# Nanobody mutations against a Xenopus tropicalis pyrin domain-containing protein

Target, the pyrin domain-containing protein: MGKTTWDALVLTLGNLPPEKFIMFKGKLNNFNVPGINRVTRSELEGKSVIDVADLLIRRYTKAKGIQVTLMVLAEIGEREACEELREALKGVEDYNEPMETADSMR

Starting nanobody, numbered sequentially: QVQLQESGGGLVQPGGSLRLSCAASGFTYSIPSMGWFRQAPGKEREFVAASKTITGKTNYADSVKGRFTISTDNAKNTVYLQMNSLNSGDTAVYYCAARVWDWSSSDPNAFIDYWGQGTQVTVSS

A model of the two together, with the target as the first chain:
């Protein structure tokens, strides 16, 4: 059972109560990131947890998609979901965070 | 606006302990990586420790493993460095650093780095 960034997103979003997943989509539709096209209502309408996880990675990349997810979850009051996502990411191999070498942090 | 403020440096005897703090302010997005670097007189700035704040994963320079511990307080947007069993080789100015994704770039490897002003740690017998 391999674990990926996608798996972590699906698990976390799939554990949301249905009303909270609806709120998540609404907040995501209104989440503006300079330089990245806003996720439109038509892109979210009728979409499943799986579709939304795919969209988050495709629109923002793996790393930025996780950060957007955490920020949106916090905005809808889902602190436990945020912690679940952070915990799930500890076992994920394809999730890349910024480098921390001396040369990389000049 | 963006600011990293170190504190906790000082004079300590060999074998002693110090705890450094770095408070981050003015950041729009969560800071995915924060850490500590140090620079002794006449030497290059070197990596000490870093924390990936989203996952909590940590990384340490070999020279400090087992003696130093990095930790974070997400509620205060603060990173700490607990330094134990200090020796004269640890004498340096310690800099807090933060690395964030460049959200204006489509390149997932584009980063912006921020540095604090540094705090002096002196280990003297």
């Amino acid at each position: 059972m391999g674990k990926t960034t996608w798996d972590a997103l699906v698990l976390t979003l799939g554990n949301l109560p249905p009303e909270k997943f609806i709120m998540f989509k609404g907040k995501l539709n209104n989440f503006n990131v300079p330089g990245i096209n806003r996720v439109t209502r038509s892109e979210l309408e009728g979409k499943s947890v799986i579709d939304v996880a795919d969209l988050l990675i495709r629109r923002y990349t793996k790393a930025k998609g996780i950060q957007v997810t955490l920020m949106v979850l916090a905005e809808i009051g889902e602190r436990e979901a945020c912690e679940e996502l952070r915990e799930a990411l500890k076992g994920v191999e394809d999730y890349n965070e910024p480098m921390e070498t001396a040369d990389s942090m000049r | 606006q963006v600011q990293l403020q170190e504190s906790g440096g000082g004079l300590v005897q060999p074998g002693g302990s110090l705890r450094l703090s770095c408070a981050a302010s003015g950041f729009t997005y969560s800071i995915p990586s924060m850490g500590w670097f140090r620079q002794a007189p006449g030497k290059e700035r070197e990596f000490v420790a870093a924390s990936k704040t989203i996952t909590g994963k940590t990384n340490y320079a070999d020279s400090v493993k087992g003696r130093f511990t990095i930790s974070t307080d997400n509620a205060k947007n603060t990173v700490y460095l607990q330094m134990n069993s200090l020796n004269s080789g640890d004498t340096a100015v310690y800099y807090c650093a933060a690395r964030v994704w460049d959200w204006s770039s489509s390149d997932p490897n584009a980063f912006i780095d921020y540095w604090g002003q540094g705090t002096q740690v002196t280990v003297s017998s």

All structures and binding effects here were computed rather than measured, and they may be mistaken.

## CDR3 aromatics and the CDR2 loop

The first mutation, W103Y, replaced a CDR3 tryptophan that lay against target Val33, Ile36, Lys64, Gln67 and Val68. It was predicted to reduce affinity, and the starting design was kept. The mutant could not be placed reliably on the target, but tyrosine's smaller ring probably covered less of this partly hydrophobic patch.

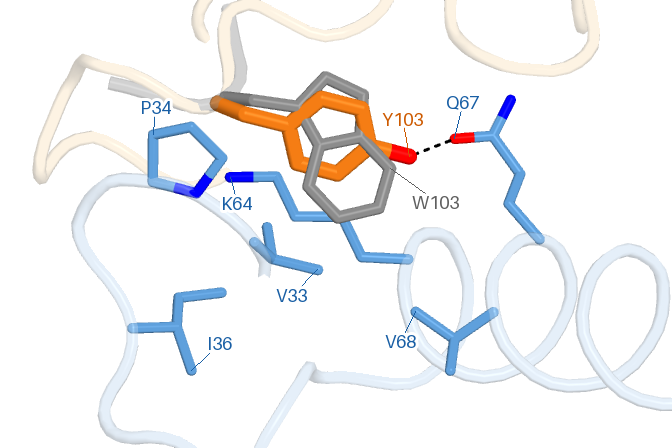
W103Y near target Val33, Ile36, Lys64 and Val68, with the old side chain gray, the new one orange and the target residues blue. Throughout, dashed lines are the polar contacts of just the one model drawn; the text follows the consensus of the predictions, so the two can differ.

K57D reversed the charge of a CDR2 lysine that grazed target Lys90. The predicted outcome was a gain in binding, making this the best design so far. Asp57 only brushed target Met99, and binder Trp115 lost its hydrogen bond to the backbone of target Met105, so the contacts did not explain the gain.

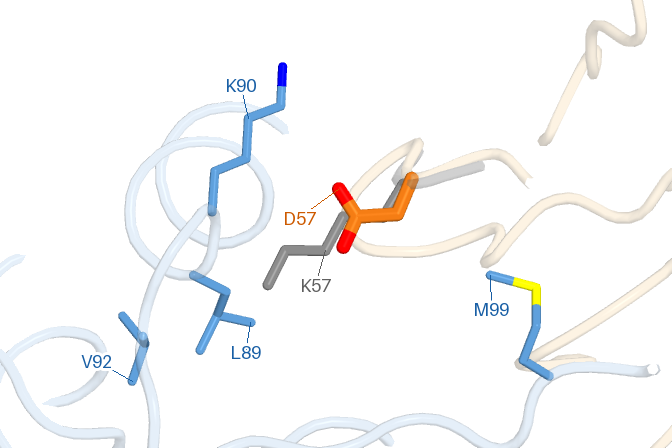
K57D with target Leu89, Lys90, Val92 and Met99.

I54L altered a CDR2 isoleucine that rested on target Leu70 and made a backbone hydrogen bond to target Glu97. Computed binding was much weaker, and the mutation was dropped. No dependable complex emerged. Since the two side chains are the same size, the site may have needed isoleucine's branching close to the backbone.

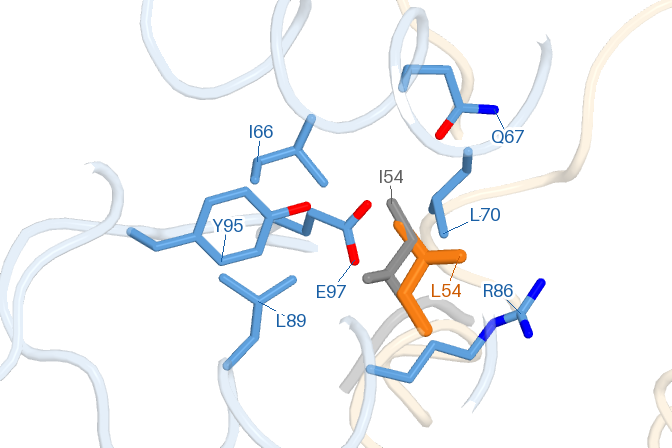
I54L among target Ile66, Leu70, Tyr95 and Glu97.

The next mutant paired I54L with S33R, at a CDR1 serine that touched target Pro98 and hydrogen-bonded to its backbone. It was modelled as a far weaker binder than the best design so far. Its placement was uncertain, and because I54L alone had done similar harm, the arginine's effect could not be judged.

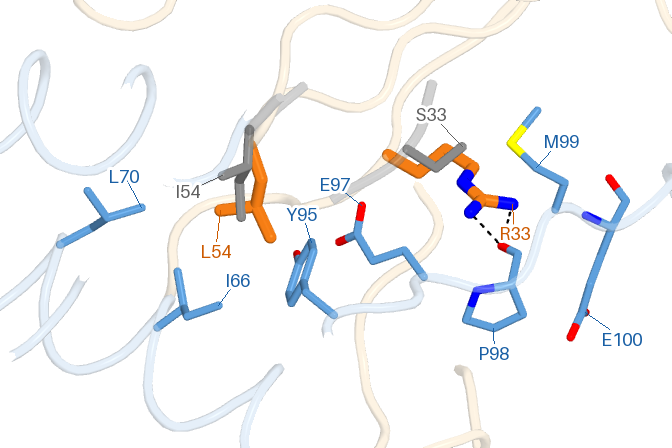
S33R and I54L with target Leu70, Tyr95, Glu97 and Pro98.

F111L changed a CDR3 phenylalanine that had no consistent contact with the target. Predicted affinity roughly held, and the mutant was not adopted. Leu111 reached target Pro98, but binder Trp101 lost contact with target Glu97 and binder Asp102 lost its backbone hydrogen bond to target Lys64, perhaps cancelling any benefit.

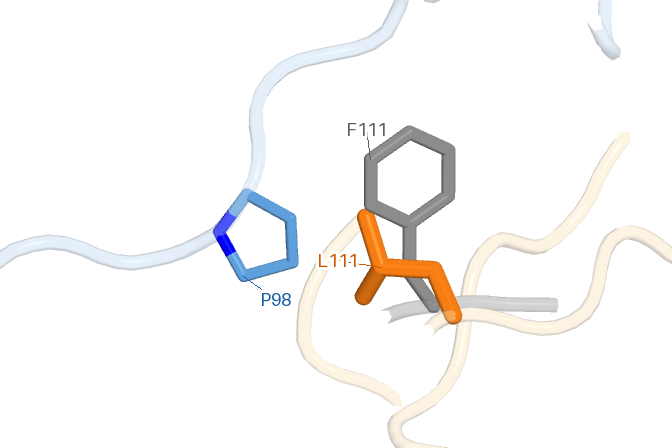
F111L beside target Pro98.

## CDR1 and the face toward target residues 97 to 100

Y29D and T53I came together. Binder Tyr29 had lain on target Val33 and Met71, while binder Thr53 skimmed target Arg86 and Glu97. The mutant was predicted to underperform the best design so far and gave no trustworthy structure. A charge beside hydrophobic residues could have been costly, though neither mutation was tested alone.

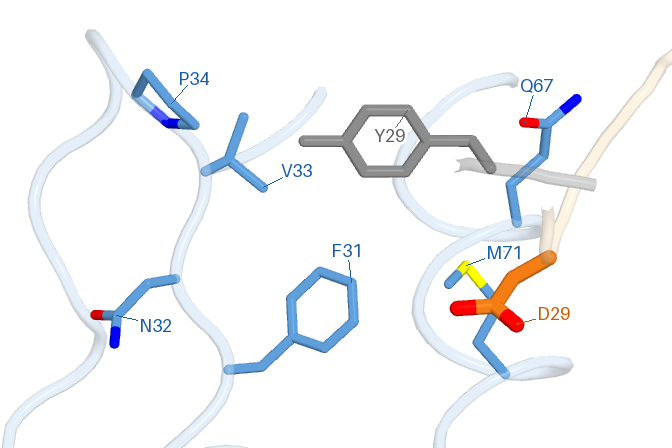
Y29D, overlaid on the earlier design's pose, near target Val33, Pro34 and Met71.

P32Y and A50L enlarged two binder residues, a proline against target Pro98 and an alanine against target Glu100. The pair was predicted to reduce affinity sharply and was discarded. No binding arrangement was clear. Crowding of this target stretch or loss of the proline's rigidity may have been responsible.

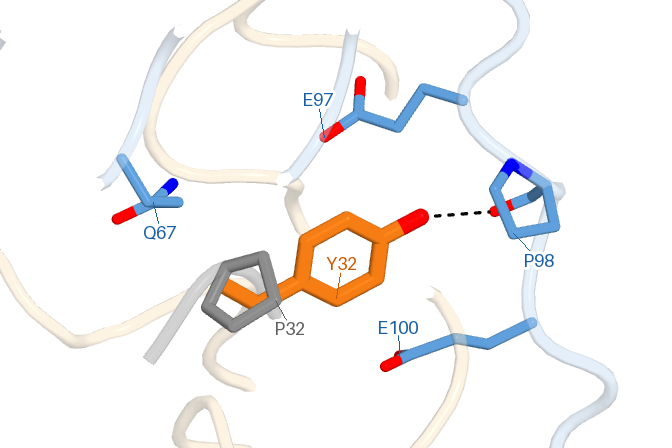
P32Y with target Gln67, Glu97, Pro98 and Glu100.

S33D and K52T replaced the binder serine bonded to the backbone of target Pro98 and a CDR2 lysine lying along target Glu97 and Met99. The computed result was a gain in binding, and both were carried forward. Each new residue touched target Glu97 and Met99, with Asp33 hydrogen-bonding to the Met99 backbone and Thr52 to Glu97. CDR1 also shifted, giving binder Ile31 a backbone hydrogen bond to target Gln67. Together these bonds probably outweighed the repulsion between Asp33 and target Glu97.

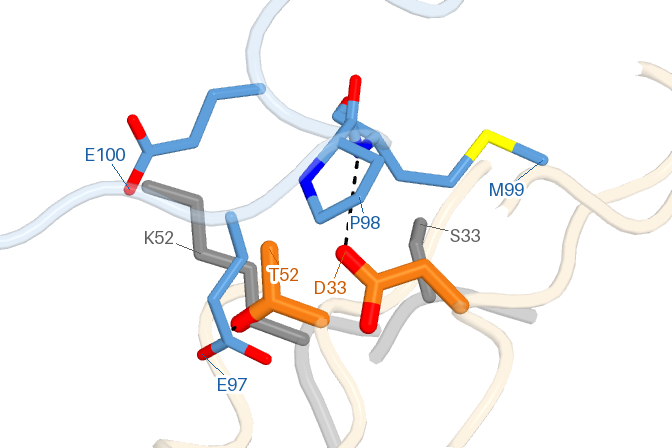
S33D and K52T alongside target Glu97, Pro98, Met99 and Glu100.

F111L was tried again on this background, where binder Phe111 now met target Pro98. Binding was computed to be tighter, and the mutant became the best design so far. Leu111 touched target Pro98 and Ala102, while binder Asp33 gained contact with target Pro98 and binder Trp101 with target Thr101. Leucine's value apparently depended on how the rest of the interface held this stretch.

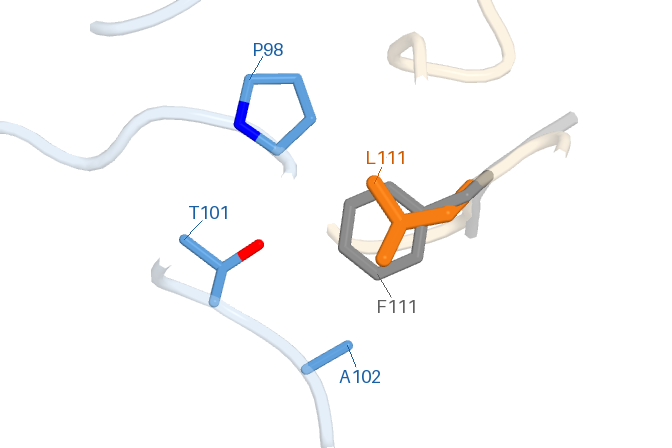
F111L with target Pro98, Thr101 and Ala102.

D57K and N59F changed two CDR2 residues, an aspartate close to the like-charged target Glu100 and an asparagine with no lasting contact. This mutant was predicted to be the stronger binder, and both mutations were kept. The restored Lys57 formed a salt bridge with target Glu100, and Phe59 settled against the same residue. Turning repulsion into attraction plausibly helped, but aspartate had been preferred at position 57 earlier, so either the setting had changed or Phe59 supplied the gain.

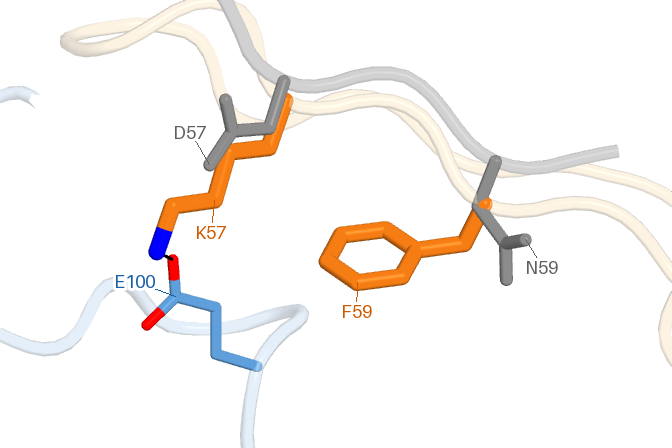
D57K and N59F next to target Glu100.

## CDR2 and CDR3 against the target helices

S51M and D102W replaced a CDR2 serine in slight contact with target Met99 and a CDR3 aspartate whose backbone hydrogen-bonded to target Lys64. Predicted affinity fell steeply, and neither was retained. The modelled complex was too uncertain to read, though either bulky side chain might have distorted its loop.

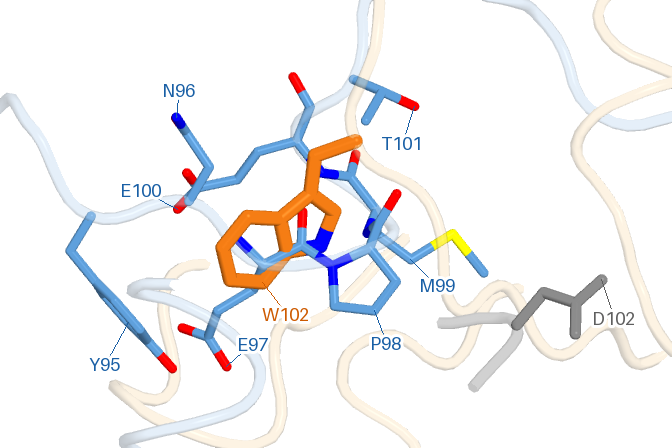
D102W, superimposed on the earlier design's pose, with target residues Tyr95 through Thr101.

W103E put an acid in place of the binder tryptophan covering target Val33, Ile36, Lys64 and Val68. In the predictions it fell short of the best design so far. Glu103 made a salt bridge with target Lys64 but left the three hydrophobic residues, and binder Trp101 and Asp102 lost their hold on that lysine. Taken with W103Y, this suggested that the patch needed a broad nonpolar ring more than a matching charge.

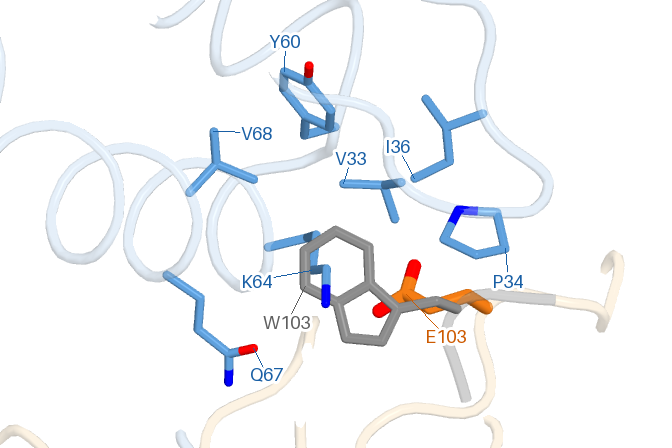
W103E facing target Val33, Ile36, Lys64 and Val68.

S51A and T55Y were both in CDR2. Ser51 had just reached target Met99, whereas Thr55 nestled among target Leu89, Lys90, Tyr95 and Glu97, bonding to the glutamate through both backbone and side chain. The pair was predicted to be strongly affinity-reducing and was set aside. Ala51 made no stable contact. Tyr55 reached target Val92 and hydrogen-bonded to target Thr5, but gave up the bonds to Glu97. That loss was a likely cause, although S51A could have contributed.

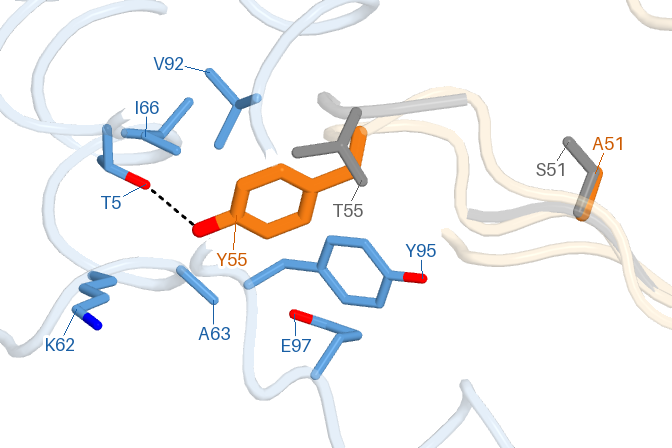
T55Y and S51A, with the old binder overlaid on the new pose, near target Thr5, Val92, Tyr95 and Glu97.

## CDR1, the flanks of CDR3 and the interface edge

D33G and R99K removed the binder aspartate bonded to the backbone of target Met99 and swapped a CDR3 arginine lying on target Pro98, Met99 and Met105. Against the best design so far, the computed outcome was a large loss of binding. Lys99 kept the arginine's partners, but Gly33 hardly met the target and binder Ile31 came away from target Gln67. This pointed toward D33G without isolating it.

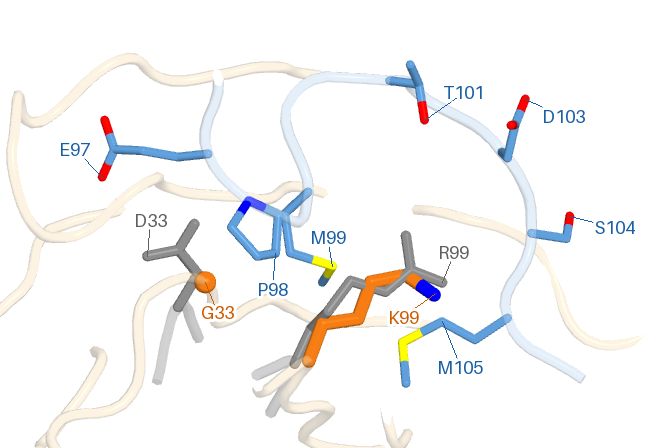
D33G and R99K with target Glu97, Pro98, Met99 and Met105.

P108E changed a CDR3 proline at the fringe of target Thr61 and Lys64. Computed binding was essentially unaltered, so the proline stayed. Glu108 leaned on target Thr61 without forming a salt bridge to Lys64, suggesting that this edge position contributed little.

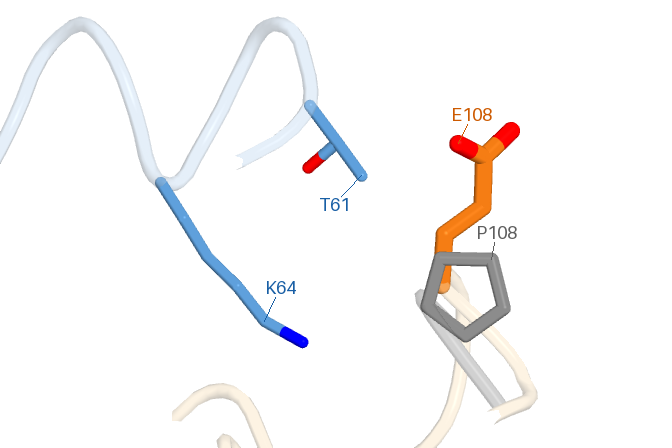
P108E near target Thr61 and Lys64.

D33Y, made alone, replaced the binder aspartate that touched target Pro98 and Met99 and bonded to the latter's backbone. The mutant was modelled as much the weaker binder and was rejected. Tyr33 extended to target Ala102 and Met105, yet the hydrogen bond disappeared and binder Ile31 again left target Gln67. The wider contact apparently could not replace a short polar side chain that bonded to the backbone and helped position CDR1.

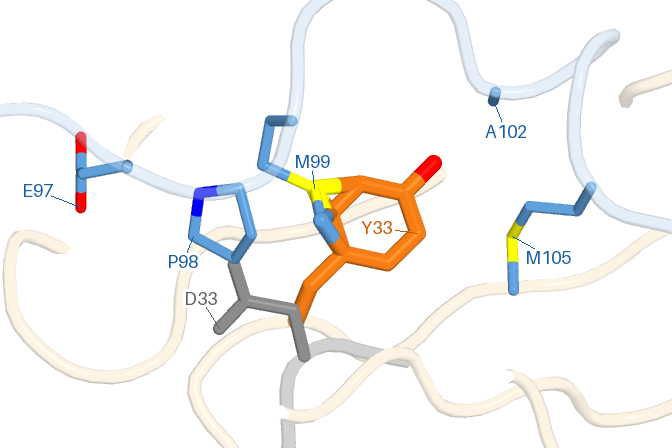
D33Y with target Pro98, Met99, Ala102 and Met105.

Y29F and D113N took the hydroxyl from a CDR1 tyrosine on target Val33 and Pro34, and the charge from a CDR3 aspartate with no regular target partner. Expected affinity stayed about level, and the pair was not kept. Phe29 lay on target Phe31 and Val33, and Asn113 met target Met105. Neither the hydroxyl nor the charge seemed essential.

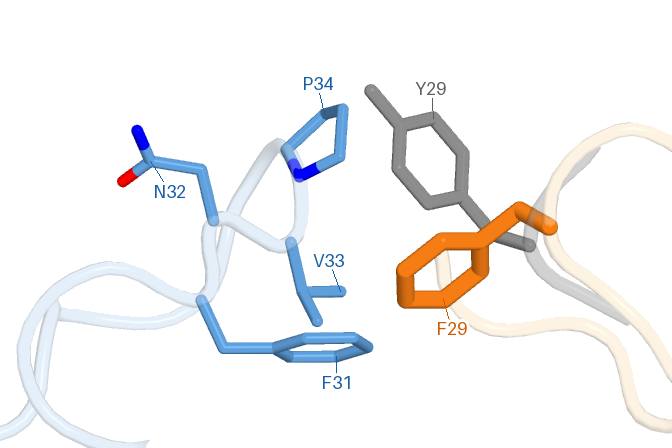
Y29F beside target Phe31, Asn32, Val33 and Pro34.

I31P replaced the CDR1 isoleucine that touched target Gln67 and hydrogen-bonded to it through the backbone. The mutant was predicted to perform like the best design so far, which remained in place. Pro31 made no persistent contact, but binder Ser30 picked up a hydrogen bond to target Gln67, which may have compensated.

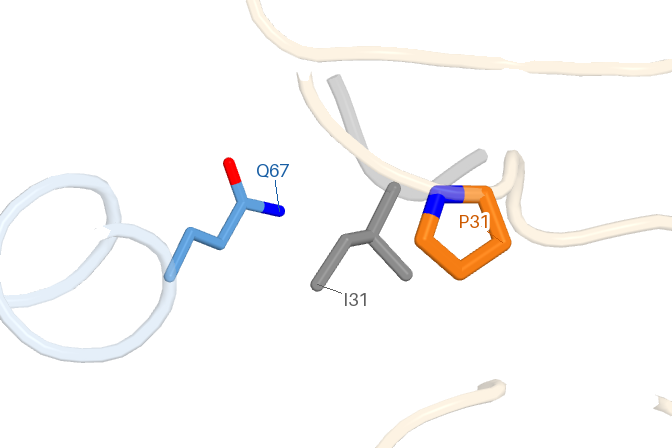
I31P near target Gln67.

## The whole interface

The best design overall was the one produced by D57K and N59F: QVQLQESGGGLVQPGGSLRLSCAASGFTYSIPDMGWFRQAPGKEREFVAASTTITGKTFYADSVKGRFTISTDNAKNTVYLQMNSLNSGDTAVYYCAARVWDWSSSDPNALIDYWGQGTQVTVSS

It differed from the start by S33D, K52T, N59F and F111L, with position 57 back at lysine. It was predicted to bind far better than the starting nanobody, and its interface was modelled with confidence.

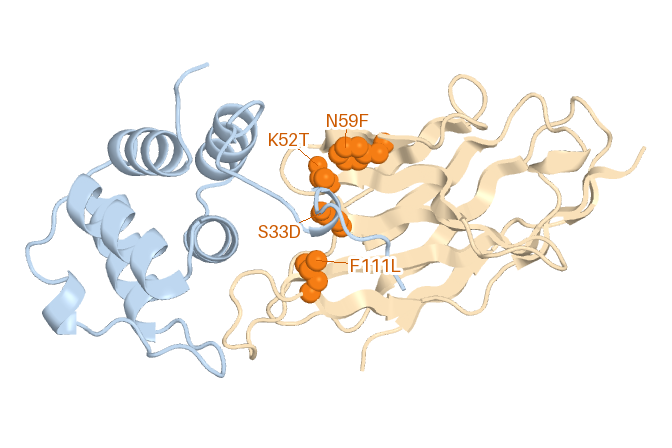
The final complex, with the target pale blue, the binder pale orange and the side chains that differ from the start as orange spheres.

The predictions favored a binder that gripped the target stretch from Glu97 to Glu100 with short polar side chains. Binder Asp33 bonded to the backbone of target Met99, and binder Thr52 and Thr55 to target Glu97. Binder Lys57 and Phe59 were favored as a pair beside target Glu100, while Leu111 against target Pro98 helped only once Asp33 and Thr52 were present.

The nonpolar sites favored particular shapes: tryptophan at binder position 103 over target Val33, Ile36 and Val68, and isoleucine at 54 against target Leu70. Either tyrosine or phenylalanine appeared acceptable at binder position 29, and positions 31, 108 and 113 tolerated the changes tried.

The predictions argued against shrinking or charging binder Trp103, and against leucine at 54 or tyrosine at 33. Mutants with added bulk at binder positions 32, 50, 51, 55 or 102 also fared much worse, although each of those mutations was seen only alongside another.